# Side-chain chemistry at the interface of a minibinder and a DUF2383 protein

A largely helical surface that mixes exposed hydrophobic side chains with lysines poses a double problem: a binder must cover the nonpolar groups while accommodating the charges beside them. The target here, a DUF2383 domain-containing protein from Sphingobacterium, presented such a site to a 94-residue minibinder. All structures and binding effects described here were computed, not measured.

Target sequence: MENNINNPEIINDIIKINNDRIEGYKKAIELAHNHGLHELEPDFRKYVDQSQSFIADLTPYMELEGKEPTDGTMLSGKLFRAWMGIKVNVTGNDKKSLLESCEKGEDAFKATYKKVLEENTDELTPNVKNVLTMQLNKQLEAHDNIKMLRDNASL

Starting binder sequence: SNFPSIFFDDEKMMIRFMEVFVEYLTAYFKNGAKPLPEGEAEKYKALFREALKDDPKLAEAMIIVFHNPEVLKELTREDLAELKRHYDAAVAAQ

The two are predicted to dock like this:
């Protein structure tokens, strides 16, 4: 029996990790600016825009269920952003430290999408699963770019 | 969610940290969501150091994070409820 109804709580979990990603990259832009790492800001801005677009693609599915997309973020994300700011200021290689934090954030994003697609598949329509798969594929490209920049900063 | 496994490799240390963190945030919200008075803040710093004594660098980093007013003002009662749920689940799994 195919599922024609989305569970809006599952979609909200995805929107919430995108809110965390947006706020994470906004913090990364602030830190990059303050540490003279201006070459990173265009990529970080791109990834803010990317998650804003991901939320926009999901918002109609929330509205079909009579719900507003959450603007909330997770406790782990709030603590992570604070940790990122402190780590950058106390380590000897601020570029590497910032990119390591961004990479860890992308790991958490990837894990959330994979969990939903693998474990909550019966709670989502085929259309939403296709949207999430395409979004994950785009995020994996961003994740690979961040890893490459981090590895180059280690040299 | 990945909290608090993002920060910890040692489950016993993680549980001790969560216990102190629940108490800390409870006091924070009882204080009207404002930084705790210096004496009470120092009490919680000592409790965090004891909970995380096996990783002193992590302890000091967490103290810096949780006593930063910019971090505290982003925290909500729902964040505390979320933390309590994680703590209870971790204790039950032991």
């Amino acid at each position: 029996m195919e599922n024609n109804i989305n569970n809006p709580e599952i979609i909200n979990d995805i929107i919430k990790i995108n809110n965390d990603r947006i706020e994470g990259y906004k913090k990364a832009i602030e830190l990059a600016h303050n540490h003279g790492l201006h070459e990173l800001e265009p990529d970080f801005r791109k990834y803010v825009d990317q998650s804003q677009s991901f939320i926009a693609d999901l918002t109609p599915y929330m509205e079909l269920e009579g719900k507003e997309p959450t603007d909330g973020t997770m406790l782990s994300g709030k603590l992570f952003r604070a940790w990122m700011g402190i780590k950058v200021n106390v380590t000897g290689n601020d570029k590497k430290s910032l990119l390591e934090s961004c990479e860890k954030g992308e790991d958490a994003f990837k894990a959330t999408y994979k969990k939903v697609l693998e474990e909550n598949t019966d709670e989502l329509t085929p259309n939403v699963k296709n949207v999430l798969t395409m979004q994950l594929n785009k995020q994996l490209e961003a994740h690979d770019n961040i890893k490459m920049l981090r590895d180059n900063a280690s040299l | 969610s990945n909290f608090p496994s993002i920060f910890f490799d040692d489950e016993k240390m993680m549980i001790r940290f969560m216990e102190v963190f629940v108490e800390y945030l409870t006091a924070y919200f009882k204080n009207g969501a404002k930084p705790l008075p210096e004496g009470e803040a120092e009490k919680y710093k000592a409790l965090f150091r004891e909970a995380l004594k096996d990783d002193p660098k992590l302890a000091e980093a967490m103290i810096i994070v949780f006593h930063n007013p910019e971090v505290l003002k982003e925290l909500t009662r729902e964040d505390l409820a979320e933390l309590k749920r994680h703590y209870d689940a971790a204790v039950a799994a032991q």

Each candidate was made from the running best and compared with it.

## Helices 1 and 2

From what the model said, L to M at position 25 likely had no effect on binding. Neither side chain at this helix 2 position made steady contact with the target, and the starting design remained the running best.

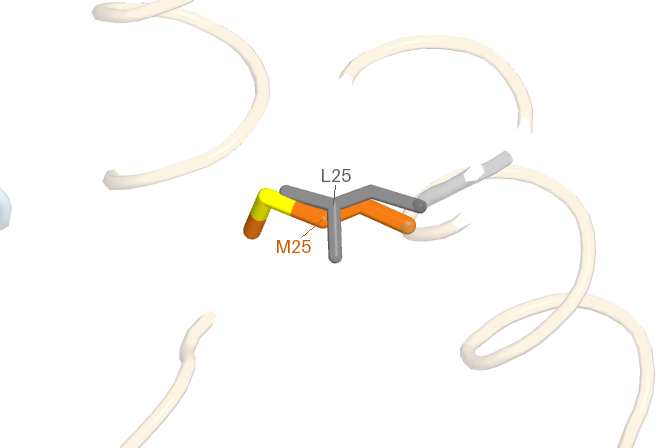
L to M at position 25, with the old side chain gray and the new one orange; target residues, blue in close-ups, were too distant to draw. The close-ups each come from a single predicted structure, whose polar contacts are dashed; only those that persist from model to model count as bonds in the text.

Consider F to P at position 3, which improved predicted binding. In helix 1, phenylalanine had rested against target S76 and L79, whereas proline met target L75 and S76. Binder P4 and I6 now reached target L79, suggesting that the smaller residue let its neighbors settle against it. The substitution was carried forward.

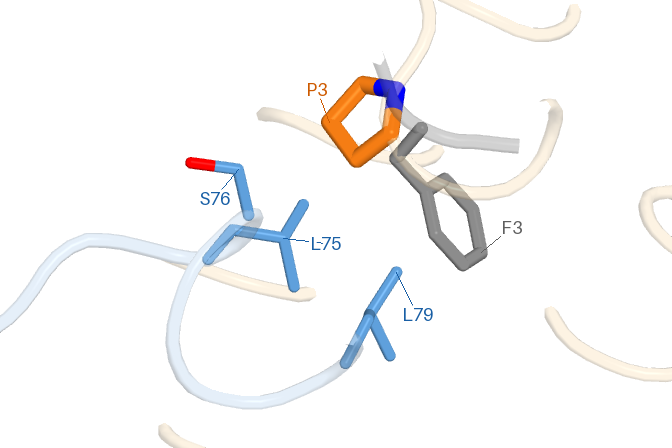
F to P at position 3, with the old binder overlaid on the new pose near target L75, S76 and L79.

## The hydrophobic patch and its charged rim

The predicted outcome of E to D at position 74 with L to R at position 83 was a greatly destabilized complex. Binder E74, in helix 5, had formed a backbone hydrogen bond to target K78 and a salt bridge with target R81, while binder L83, in helix 6, had grazed target L75. The candidate could not be placed reliably, so the shorter acid and the added positive charge both remained possible causes.

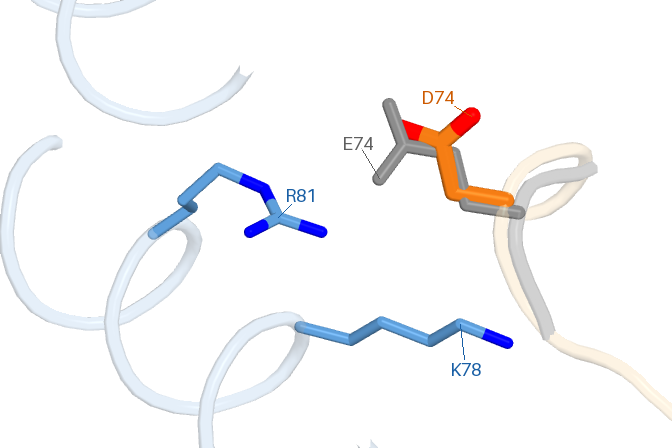
E to D at position 74, overlaid on the earlier pose beside target K78 and R81.

Introducing V to I at position 65 lowered the binder's predicted affinity. This helix 4 residue kept its contacts with target A82 and I86 and added W83, but binder P4, F66 and E82 lost contact with target L79, A82 and L75, respectively. In this background, the extra carbon may have gained local packing at the expense of the wider fit.

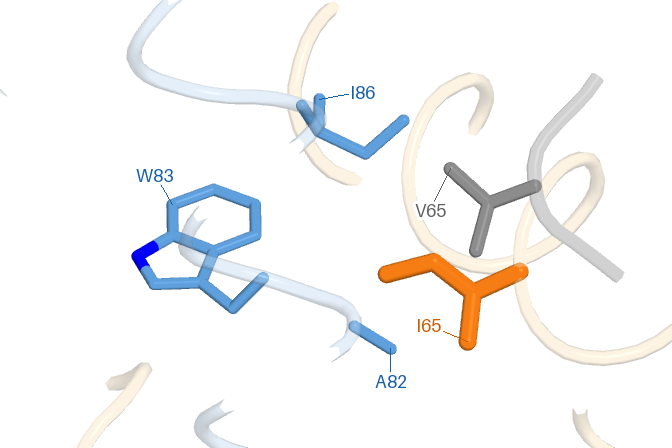
V to I at position 65, beside target A82, W83 and I86.

According to the model, F to V at position 7 with T to Y at position 76 likely diminished binding severely. Binder F7, in helix 1, had lain against target L79 and W83, while the binder's loop residue T76 had only brushed target K78. No dependable bound structure emerged. Loss of the aromatic ring was a plausible cause, although the bulky tyrosine could not be excluded.

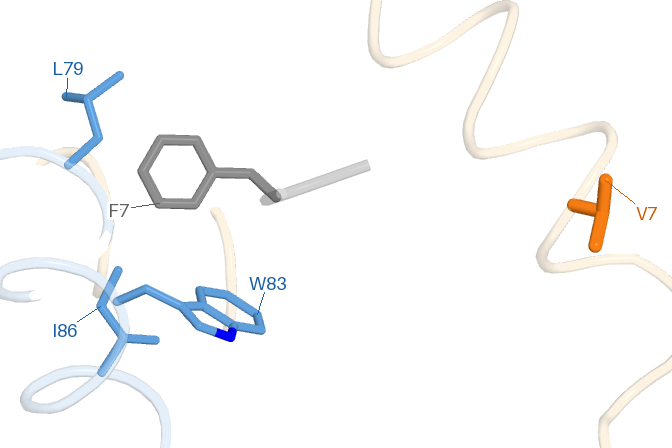
F to V at position 7, overlaid on the earlier pose beside target L79, W83 and I86.

Consider next D to E at position 79, which greatly worsened predicted binding. The helix 6 aspartate had nestled against target L75 and K78 and formed a salt bridge with the latter. Glutamate preserved the charge yet left the binder's placement uncertain, implying that side-chain length mattered here.

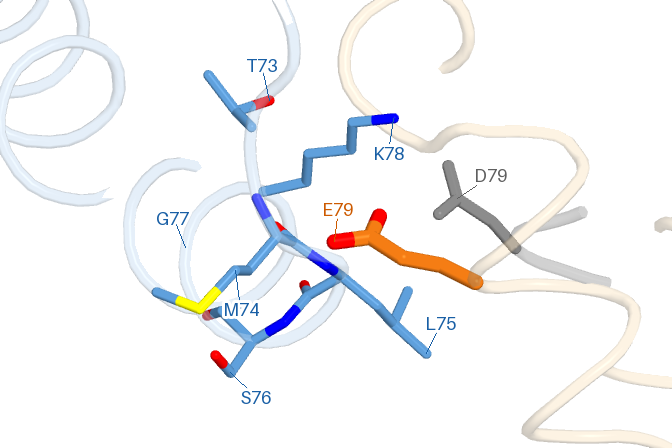
D to E at position 79, overlaid on the earlier pose beside target T73 through K78.

The computed outcome of P to G at position 4 with E to H at position 82 was a far less stable complex. Binder P4 had touched target L79, and binder E82, in helix 6, had touched target L75. Glycine might have loosened helix 1, or histidine might have suited the lysine-rich surface poorly, but the pair gave no reliable structure to interpret.

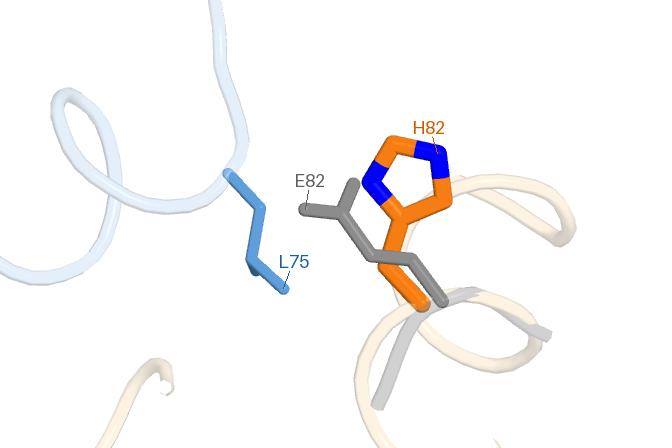
E to H at position 82, overlaid on the earlier pose beside target L75.

Introducing P to F at position 4 together with V to I at position 65 greatly raised predicted affinity, and both were carried forward. The binder shifted: F4 lay against target L75 and S76 instead of L79, and I65 added target W83 to A82 and I86. Binder I6, F7 and F21 gained target K104, F80 and L75, respectively, while P3 largely withdrew and I6 left target L79. Since I65 alone had been unfavorable, the gain probably depended on the new aromatic ring, either by itself or through a pose that accommodated isoleucine.

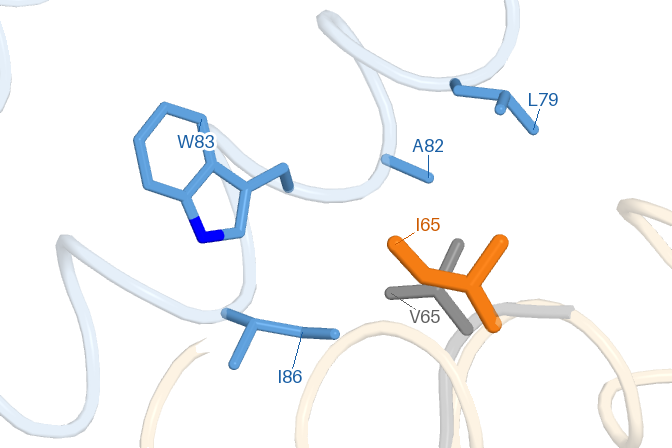
V to I at position 65, with the old binder overlaid on the new pose near target L79, A82, W83 and I86.

From what the model said, I to V at position 65 with E to D at position 74 likely weakened binding greatly. Valine lost target W83, whereas aspartate retained the backbone hydrogen bond to target K78. Binder I6 and A61 also parted from target K104 and I86, respectively. Reduced packing offered one explanation, but the two substitutions' effects could not be separated.

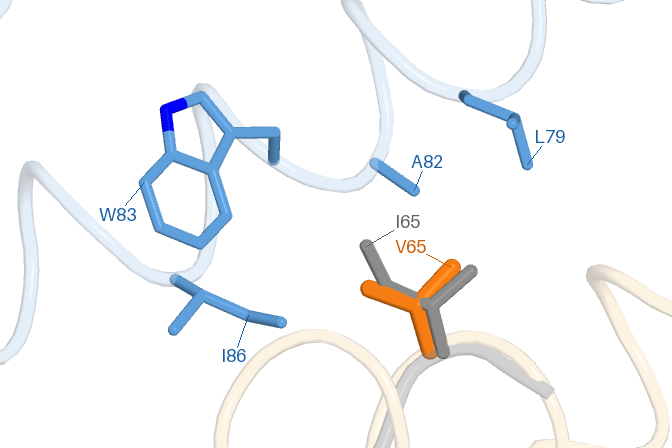
I to V at position 65, beside target L79, A82, W83 and I86.

## Around target L75 and K78

Consider L to K at binder position 75, which sharply worsened modelled binding. This loop leucine had made only glancing contact with target L75 and K78, yet its replacement left no credible pose. Lysine may have been repelled by target K78, or leucine may have been supporting the loop.

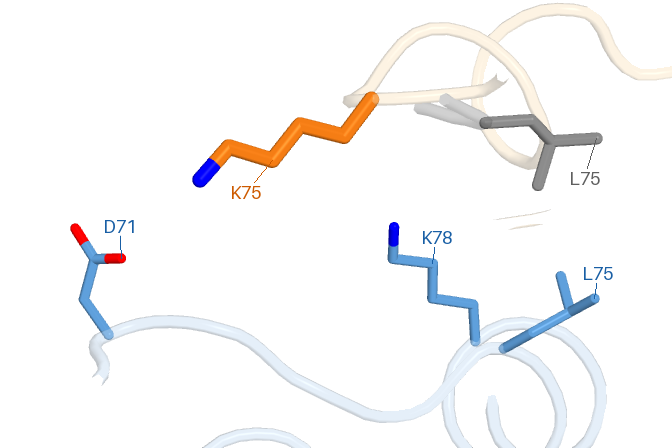
L to K at binder position 75, overlaid on the earlier pose beside target D71, L75 and K78.

For P to H at position 3 with D to Y at position 79, the predicted outcome was a strongly destabilized complex. Binder P3 had merely skimmed target M74 and S76, whereas D79 had contacted target L75 and paired with K78. No trustworthy arrangement was found. Replacing the small acid with a neutral ring was a plausible cause, given the earlier glutamate result, though histidine could also have been responsible.

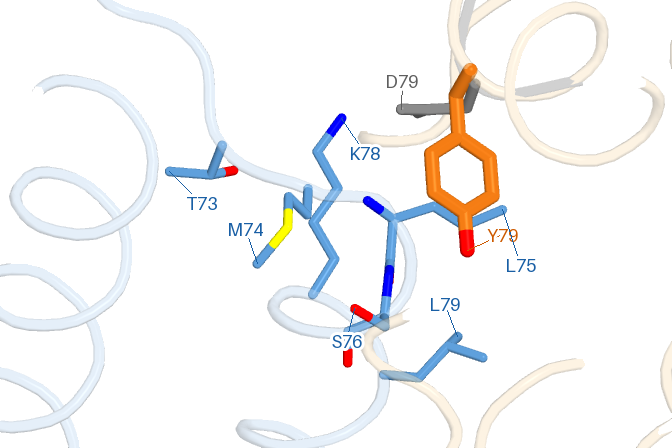
D to Y at position 79, overlaid on the earlier pose near target residues including L75, K78 and L79.

Introducing L to M at position 25, now in the shifted pose, kept predicted affinity about the same. Methionine made fuller contact with target L75 than leucine had, but binder E82 lost a salt bridge with target K16. These changes may have offset each other, and leucine was retained.

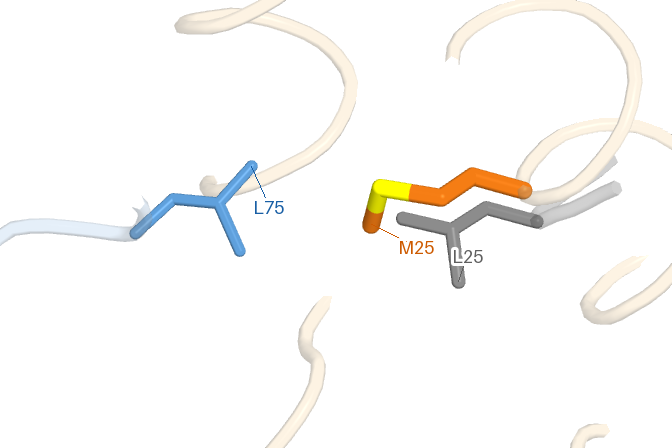
L to M at position 25, beside target L75.

## Along the target helix from K78 to I86

By the model's account, I to F at position 65 likely diminished binding greatly. Isoleucine had fitted against target A82, W83 and I86, whereas the phenylalanine candidate could not be positioned with confidence. The rigid ring was probably too large for that space.

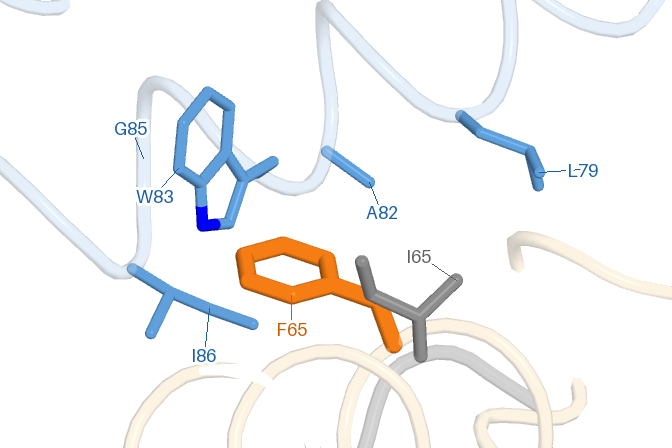
I to F at position 65, overlaid on the earlier pose beside target L79, A82, W83, G85 and I86.

Consider E to I at position 74, which made predicted binding far worse. Isoleucine kept the backbone hydrogen bond to target K78 and also leaned against that residue. Elsewhere, binder A61 lost target I86, and binder E82 exchanged its salt bridge with target K16 for a hydrogen bond to the backbone of target L75. The local contacts did not explain so large a decline, although removing an acid near target K78 may have mattered.

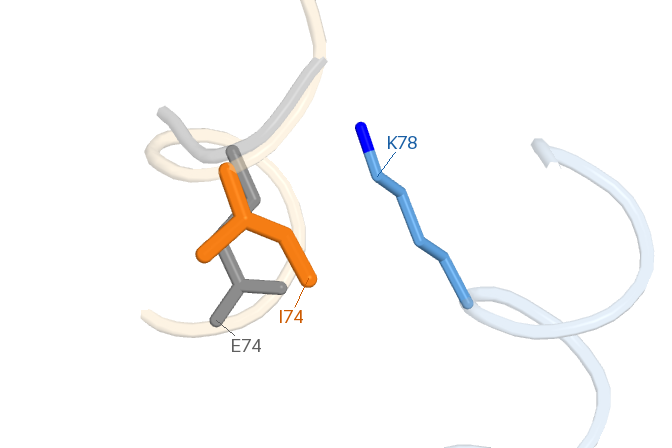
E to I at position 74, beside target K78.

The modelled outcome of A to Q at position 61 with L to F at position 75 was a much less stable complex. Glutamine, in helix 4, kept alanine's contact with target I86, and phenylalanine settled against target L75. The binder moved, however: its F4 left target L75 and S76 for L79, and its I6 lost target F80. Either larger side chain might have displaced it.

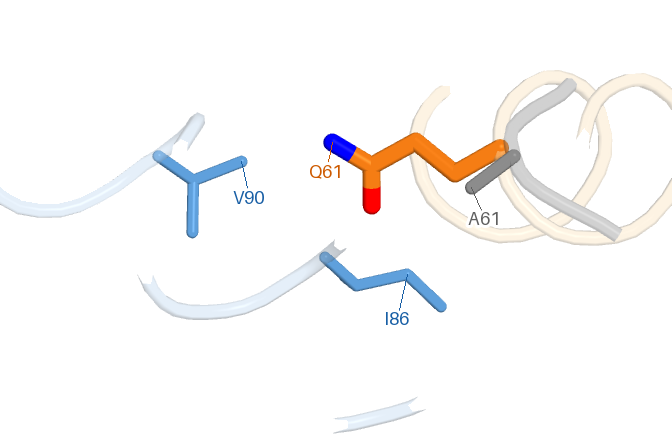
A to Q at position 61, with the old binder overlaid on the new pose near target I86 and V90.

Introducing A to E at position 61 raised predicted affinity, and the candidate became the running best. Alanine had touched target I86, whereas glutamate lay against target W83 and hydrogen-bonded to it. The longer side chain presumably covered part of the indole ring while offering an acceptor to its NH group.

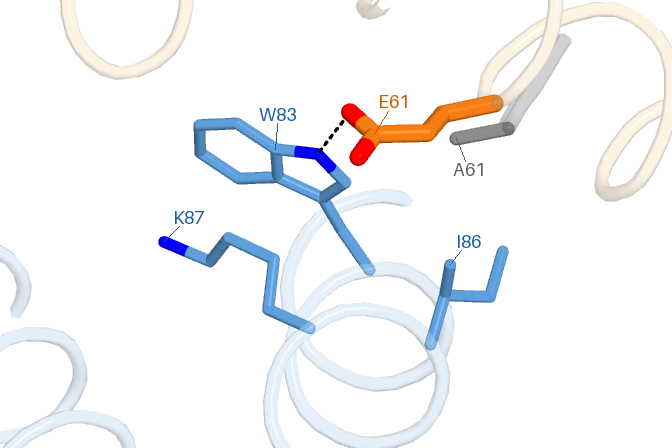
A to E at position 61, beside target W83, I86 and K87.

## The interface as a whole

The best design overall carried P3, F4, E61 and I65. It was predicted to bind far better than the starting design, with a confidently modelled interface.

Final binder sequence: SNPFSIFFDDEKMMIRFMEVFVEYLTAYFKNGAKPLPEGEAEKYKALFREALKDDPKLAEEMIIIFHNPEVLKELTREDLAELKRHYDAAVAAQ

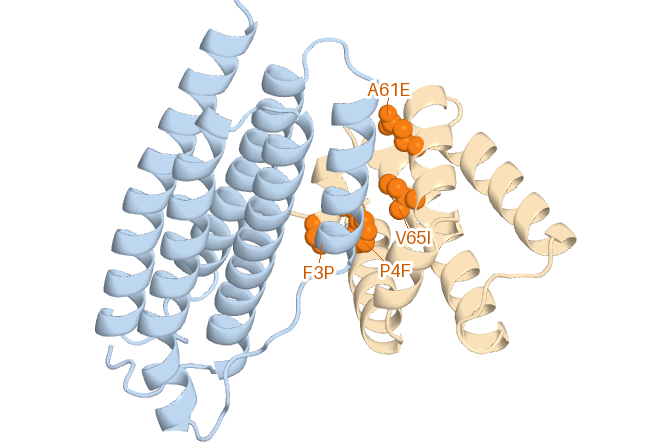
The final complex, with the target pale blue, the binder pale orange and the side chains that differ from the start as orange spheres.

The predictions favored hydrophobic coverage of target L75, L79, F80, W83 and I86. Aromatic residues at binder positions 4, 7, 21 and 66 supplied it, alongside aliphatic ones at 6, 58, 64, 65 and 83. Isoleucine at 65 was favored only together with F4, and phenylalanine at 65 was strongly disfavored.

Around that patch, the predictions favored acids on the binder: E61 hydrogen-bonded to target W83, E74 beside target K78, the short D79 paired with that lysine, and E82 paired with target K16. They argued against lengthening binder D79, replacing E74 with isoleucine or placing lysine at loop position 75, suggesting that this site required a match in both size and charge.